# Reading a charged, greasy patch on SdhE, one edit at a time

The target is SdhE, the FAD assembly factor from Gammaproteobacteria, a small protein that helps attach FAD to succinate dehydrogenase. Nothing here was measured in a laboratory: the structures and the binding effects are all computed predictions.

The site poses a mixed chemical problem. Target R53 and K58 carry positive charge, while E16, D48, D59 and D61 carry negative charge. Between them lie nonpolar surfaces: M14, P49, F52 and F64. A binder must answer each charge with its opposite and still cover the greasy parts.

Target sequence: MDKNQLRWRCRRGMRELDEAMLAYIDHHFDSATKPERELFVELLSLQDPTLFRLITGKDTDEHFQPLVDKITQTLQQKAAL

The binder is a nanobody, whose three loops (CDR1 to CDR3) sit on a framework. Residues are numbered sequentially along each chain, not by an antibody scheme.

Starting nanobody: QVQLVETGGGLVQAGGSLRLSCAASGNSIENYDLGWYRQAPGKQRELVAAILDGGETLYADSVQGRFTISRDNAKNAVYLQMNSLTPEDTAVYFCNAETGSARVRIRGYAYWGQGTQVTVSS

In the starting model, binder D33 and D53 form salt bridges with target R53, and D53 also reaches K58. Binder L52 and L58 cover target F52, with L58 extending to M14. In CDR3, V104 packs against target L46, T50, D61 and F64. Each variant below carries its edits on the incumbent, the best design so far.

## Y59->F and G100->A

What happens when Y59 in CDR2 loses its hydroxyl and G100 in CDR3 gains a methyl group? Predicted binding is weaker, and the incumbent stays. Y59 had only light contact with target G13 and M14, while the backbone of G100 hydrogen-bonded to target R53. The model offers no reliable placement for the variant, so its new contacts cannot be read. The old ones do not explain the drop, since alanine still has a backbone.

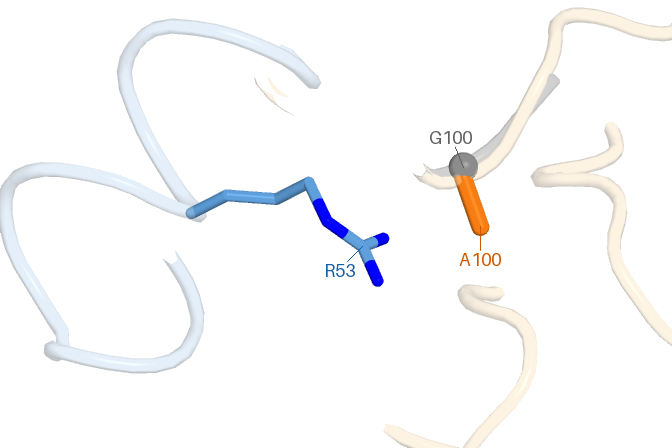
G100->A on the binder, with the old side chain in gray, the new one in orange and target R53 in blue. Each close-up shows one of several predicted models, with close polar atoms joined by dashes; some don't hold up in repeat predictions, and the text doesn't count them.

## D53->Q and L58->K

Can CDR2 take a neutral glutamine at 53 and a positive lysine at 58? Computed binding goes down, so neither edit is kept. D53 had paired with target R53 and K58, and L58 had packed on target M14, L17, D48 and F52. No trustworthy pose shows what replaces them. A likely reason is that glutamine has no charge to offer the two basic residues, while lysine brings charge to a largely nonpolar contact. The variant cannot separate the two effects.

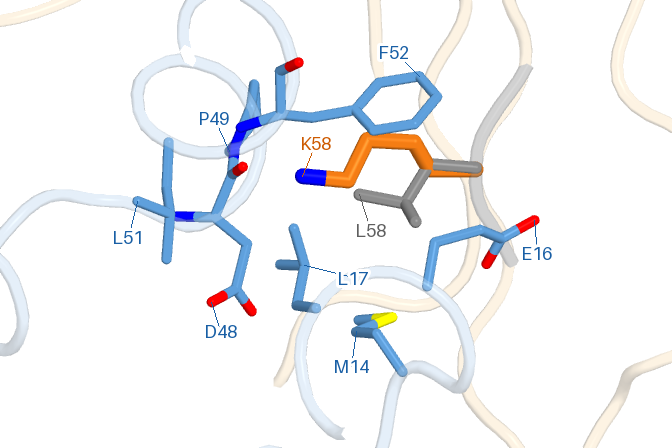
L58->K laid onto the earlier design's pose, with target M14, E16, L17, D48, P49, L51 and F52 drawn.

## D33->Y and L58->Y

What if tyrosine replaces both D33 in CDR1 and L58 in CDR2? The modelled interaction gets weaker, and the incumbent is unchanged. D33 had a salt bridge with target R53; L58 had its packing on M14, L17, D48 and F52. The variant's own contacts remain unresolved. Tyrosine at 58 is bulkier and more polar than leucine, which may suit that contact poorly, but the paired edit at 33 leaves the cause open.

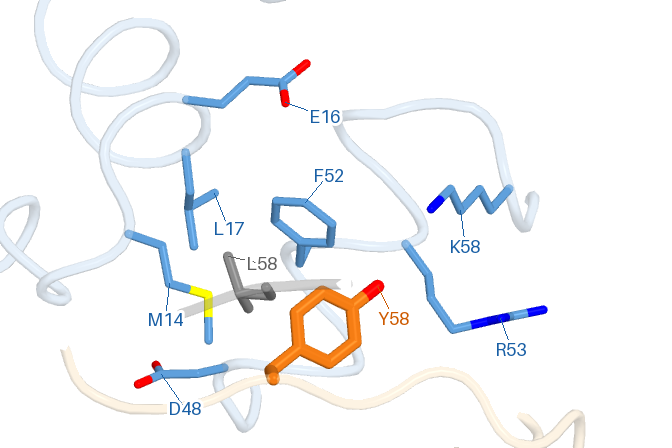
L58->Y on the binder, with target M14, E16, L17, D48, F52, R53 and K58 drawn.

## D53->S and L58->E

Does it help to move the negative charge within CDR2, with serine at 53 and glutamate at 58? Predicted binding is reduced, and the edits are dropped. The aspartate had faced target R53 and K58; the leucine had covered M14, L17, D48 and F52. Again the model commits to no clear arrangement. Glutamate probably fits badly at 58 because it places a negative charge beside target D48, among nonpolar neighbors, though the loss of D53 could matter as much.

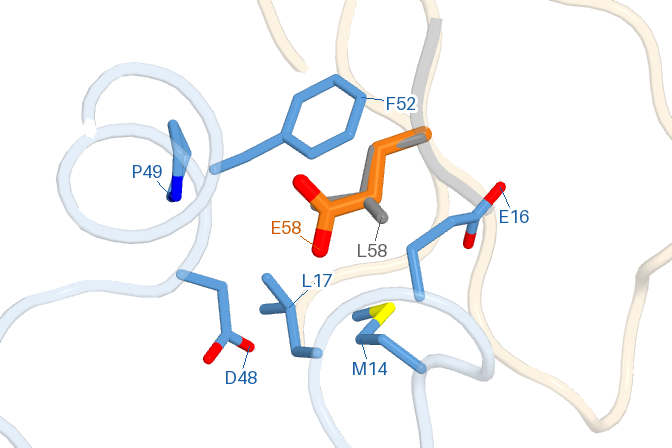
L58->E laid onto the earlier design's pose, with target M14, E16, L17, D48, P49 and F52 drawn.

## L52->I and R107->F

How does the interface respond to a subtle change, L52->I in CDR2, joined by a drastic one, R107->F in CDR3? Computed binding falls, and the incumbent holds. L52 had packed on target F52 and R53, whereas R107 had made only slight contact with Q47. The variant's pose is too uncertain to compare. Isoleucine is as large and as nonpolar as leucine, so these contacts give no clear reason for the result.

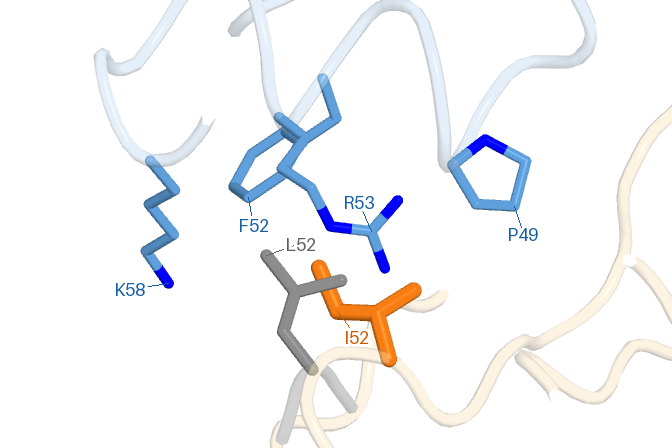
L52->I on the binder, with target P49, F52, R53 and K58 drawn.

## E56->V and A102->P

What does valine do in place of E56 in CDR2, with proline replacing A102 in CDR3? The modelled interaction is weaker, and the design is not carried forward. E56 had lain against target K58, and A102 had touched D59 only in passing. No dependable new contacts emerge. Valine cannot offer a negative charge to K58, which may account for part of the loss; the share due to proline is unknown.

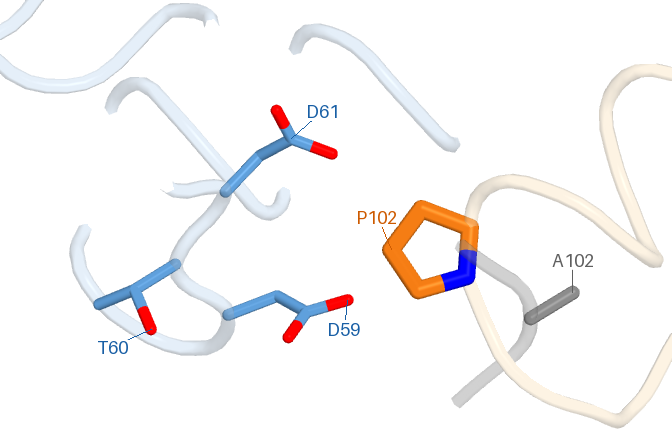
A102->P laid onto the earlier design's pose, with target D59, T60 and D61 drawn.

## L52->V and V104->S

Can two nonpolar positions be trimmed, L52 to valine in CDR2 and V104 to serine in CDR3? Predicted binding gets weaker, and both edits are set aside. L52 had covered target F52 and R53, while V104 had packed on L46, T50, D61 and F64. The model does not settle on a replacement interface. Both new side chains are smaller, so the likely cost is lost packing, shared in unknown proportion.

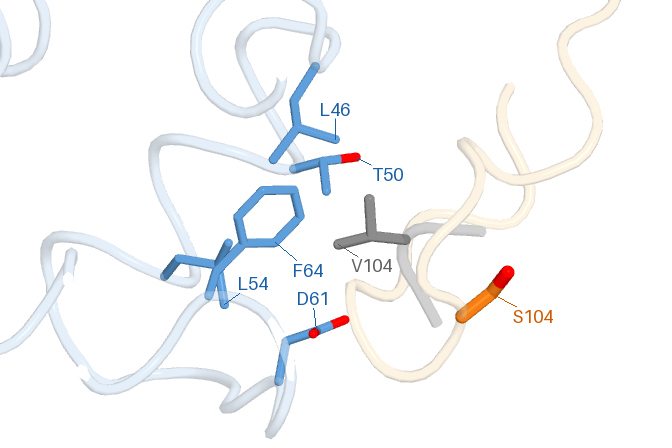
V104->S on the binder, with target L46, T50, L54, D61 and F64 drawn.

## G54->D and A110->N

What if polar groups arrive at two places, aspartate for G54 in CDR2 and asparagine for A110 in CDR3? Predicted binding is far stronger, and this variant becomes the incumbent. G54 had scarcely met target K58; D54 now forms a salt bridge with it. A110 had no stable partner, and N110 now hydrogen-bonds to target Q47.

The binder also shifts its pose. A50 gains packing on target P49, L52 on K58 and E56 on F52, while L47 leaves P49 and L58 leaves L17 and D48. Opposite charges at 54 and K58 offer a plausible reason, but the two edits share the credit.

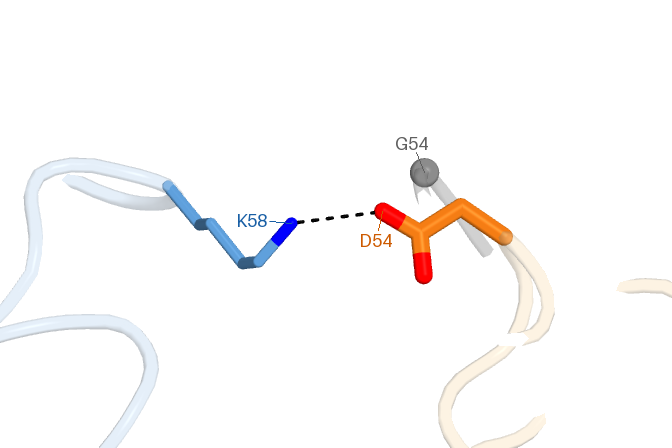
G54->D on the binder, with target K58 drawn.

## D54->S and R103->G

Can D54 become a neutral serine while R103 in CDR3 shrinks to glycine? Computed binding goes down by a large margin, so D54 and R103 stay. D54 had held target K58 by a salt bridge. R103 had packed on target D61, H63 and F64, and its backbone had hydrogen-bonded to D61. The variant has no confident placement. Serine lacks the charge to pair with K58, a probable contributor, although the pair hides how much each edit costs.

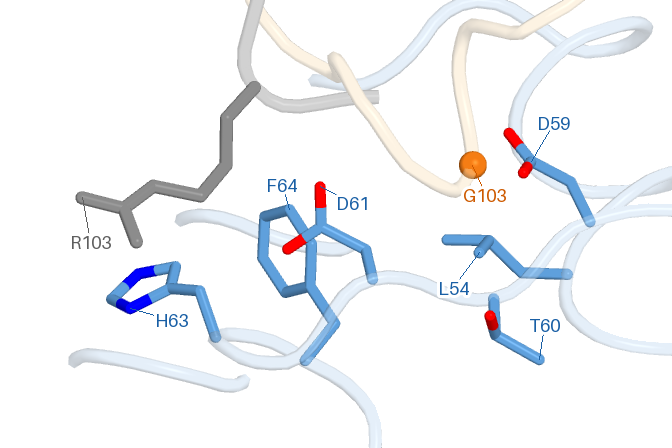
R103->G laid onto the earlier design's pose, with target L54, D59, T60, D61, H63 and F64 drawn.

## R103->S and I106->A

What follows when two large CDR3 side chains become small, R103->S and I106->A? Predicted binding is improved, and the pair joins the incumbent. S103 keeps the backbone hydrogen bond to target D61 and adds one from its side chain, but gives up the arginine's packing on D61, H63 and F64. I106 had packed on target L46 and F64; A106 only grazes L46. The hydrogen bond from N110 to Q47 also disappears. A small polar group may suit D61 well, yet the gain belongs to the pair, and the lost packing does not explain it.

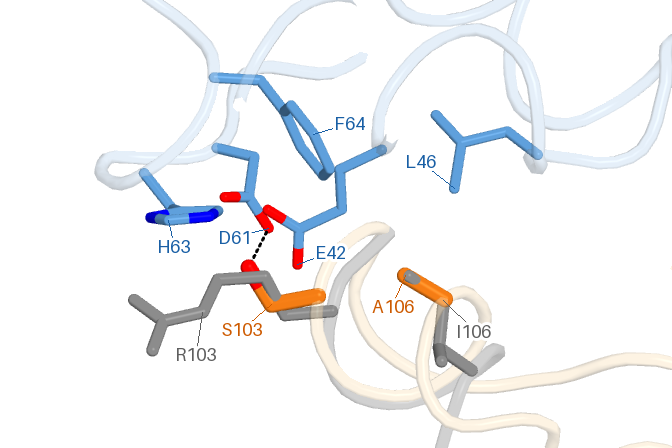
R103->S and I106->A on the binder, with target E42, L46, D61, H63 and F64 drawn.

## D33->Y and V104->R

How does the new incumbent respond to tyrosine at 33 in CDR1 and arginine at 104 in CDR3? The modelled interaction gets stronger, and both edits are carried forward. D33 loses its salt bridge with target R53, but Y33 packs on P49 and hydrogen-bonds to R53. V104 no longer had a steady contact in this pose, whereas R104 packs on target H63.

Nearby, D54 shifts its salt bridge from K58 to R53, E56 gains one with R53, and L52 trades K58 for P49. The side-chain hydrogen bond from S103 to D61 is lost. An aromatic ring against proline is a reasonable source of gain. The same D33->Y edit accompanied a weaker prediction earlier, but with L58->Y and on another background.

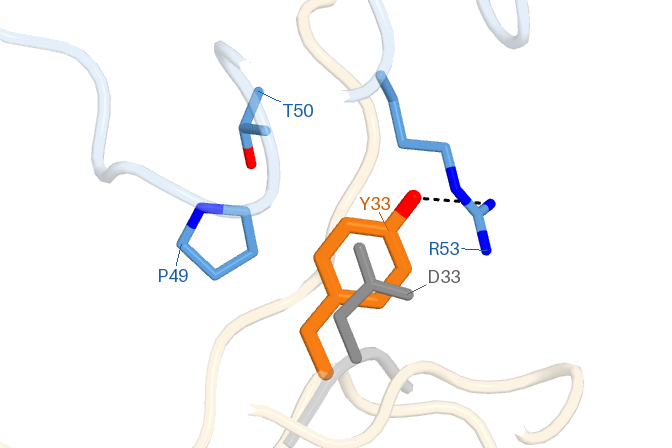
D33->Y on the binder, with target P49, T50 and R53 drawn.

## D54->E and S103->D

Would a longer acid at 54 and a new acid at 103 serve the interface? Predicted binding is weaker, and the incumbent remains. D54 had paired with target R53, but E54 finds no stable partner. S103 had given a backbone hydrogen bond to target D61; D103 merely brushes it. Y33 gains packing on R53, while D53 loses its salt bridge there. Negative D103 facing negative D61 is a likely problem, though E54 may contribute too.

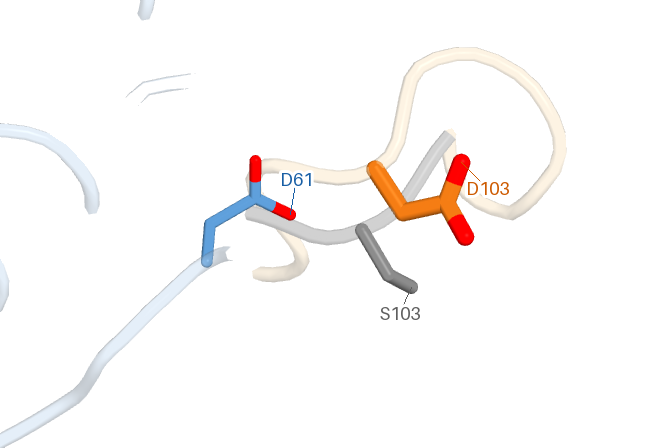
S103->D on the binder, with target D61 drawn.

## A50->E and D54->E

What if glutamate takes both positions 50 and 54 in CDR2? Computed binding drops sharply, and neither edit is kept. A50 had packed on target P49, and D54 had paired with R53. No credible pose reveals the new contacts. A large charged group in place of a small nonpolar one probably suits P49 poorly, but D54->E is present as well.

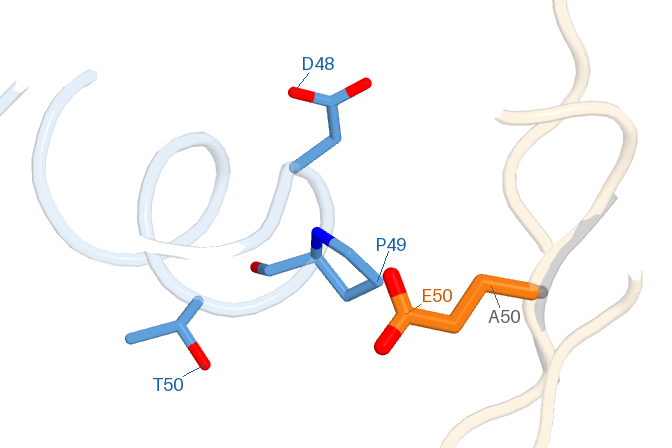
A50->E laid onto the earlier design's pose, with target D48, P49 and T50 drawn.

## Y33->F and S101->T

Does Y33 need its hydroxyl, and does S101 in CDR3 have room for an extra methyl? Predicted binding is essentially unchanged, and the incumbent is retained. F33 still packs on target P49 and now on R53, without the tyrosine's hydrogen bond. S101's faint contact with T50 becomes none. The retained aromatic ring may explain the tolerance. It does not explain why the prediction holds steady while D54 and E56 lose their salt bridges with R53 and E56 stops packing on K58.

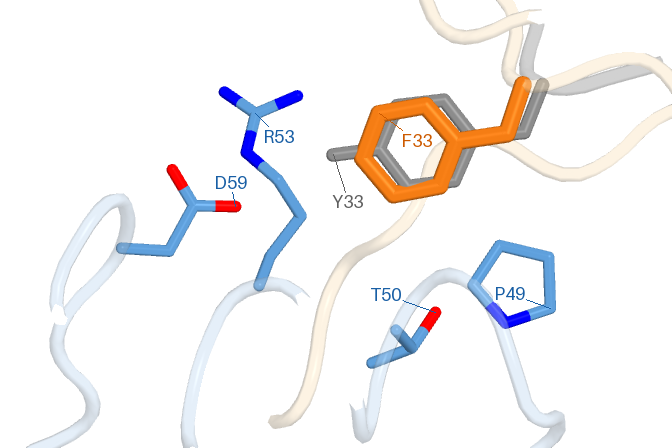
Y33->F on the binder, with target P49, T50, R53 and D59 drawn.

## E56->I and S103->A

Can isoleucine stand in for E56, and alanine for S103? Predicted binding is reduced, and both edits are rejected. E56 had formed salt bridges with target R53 and K58; I56 only skims R53. S103's backbone hydrogen bond to target D61 vanishes, leaving A103 without a steady partner. Y33 picks up packing on R53. Isoleucine's lack of charge is a sensible explanation, though the change at 103 may add to it.

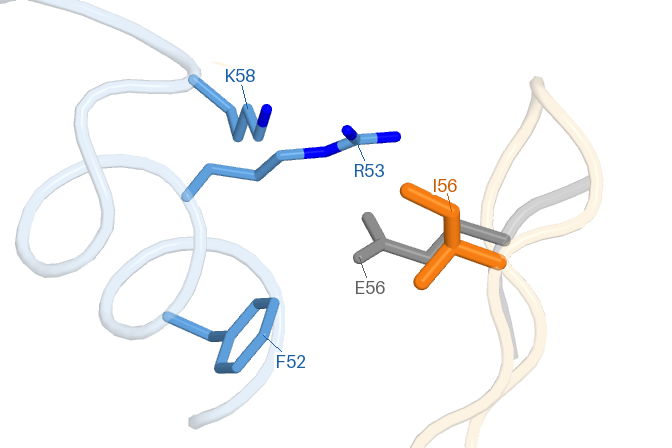
E56->I on the binder, with target F52, R53 and K58 drawn.

## G100->R and S101->G

What does a long positive side chain at 100 do, with glycine beside it at 101? Computed binding stays about the same, so the incumbent is not replaced. G100 had lightly touched target T50 and D59; R100 forms a salt bridge with D59. S101's slight contact with T50 is gone, as is S103's backbone hydrogen bond to D61. The gained and lost contacts may offset each other.

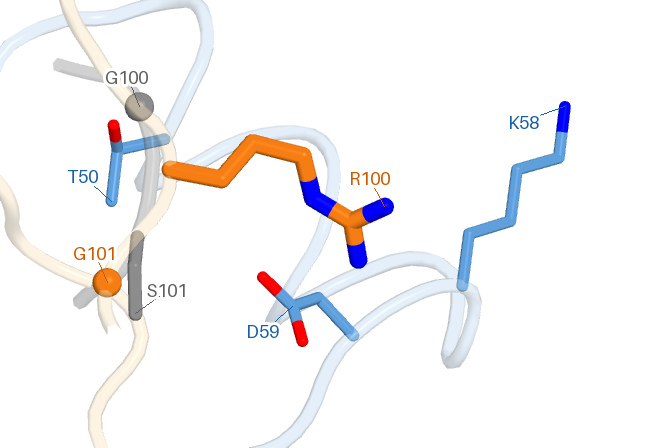
G100->R and S101->G on the binder, with target T50, K58 and D59 drawn.

## The best design and what the site favors

The overall best is the incumbent carrying G54->D, A110->N, R103->S, I106->A, D33->Y and V104->R. It is predicted to bind far better than the start, with moderate confidence in its interface.

Best nanobody: QVQLVETGGGLVQAGGSLRLSCAASGNSIENYYLGWYRQAPGKQRELVAAILDDGETLYADSVQGRFTISRDNAKNAVYLQMNSLTPEDTAVYFCNAETGSASRRARGYNYWGQGTQVTVSS

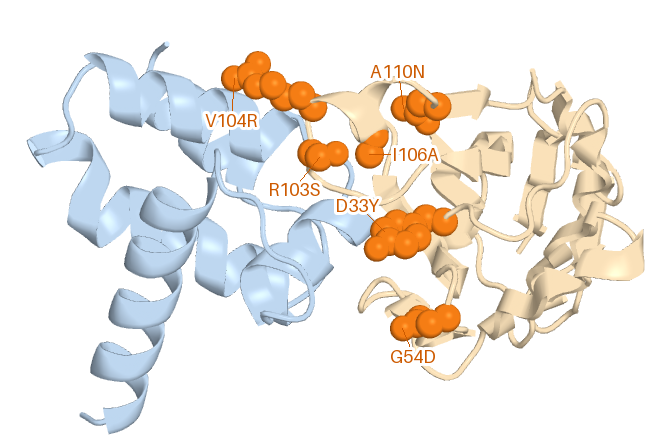
The whole final complex, with the target in pale blue, the binder in pale orange and the side chains that differ from the start as orange spheres.

The predictions favor a cluster of acids in CDR2 facing target R53 and K58: aspartate at 53 and 54, glutamate at 56. Neutral replacements at each accompany weaker predictions, and so does the longer glutamate at 54, always alongside another edit.

Beside the acids, the site favors nonpolar cover. Leucine at 58 meets target M14, P49 and F52, and lysine, glutamate and tyrosine there all belong to weaker variants. Leucine at 52 also appears preferable to isoleucine or valine, and a small nonpolar residue at 50 looks safer than glutamate against P49. At 33, an aromatic ring suits P49, with or without its hydroxyl.

Near target D61, serine at 103 is the best choice tried; avoid adding another acid there. Arginine at 104 and asparagine at 110 offer contacts to H63 and Q47, but their separate value is untested. In short, match the basic residues with acids, keep the greasy contacts nonpolar, and treat every lesson from paired edits as provisional.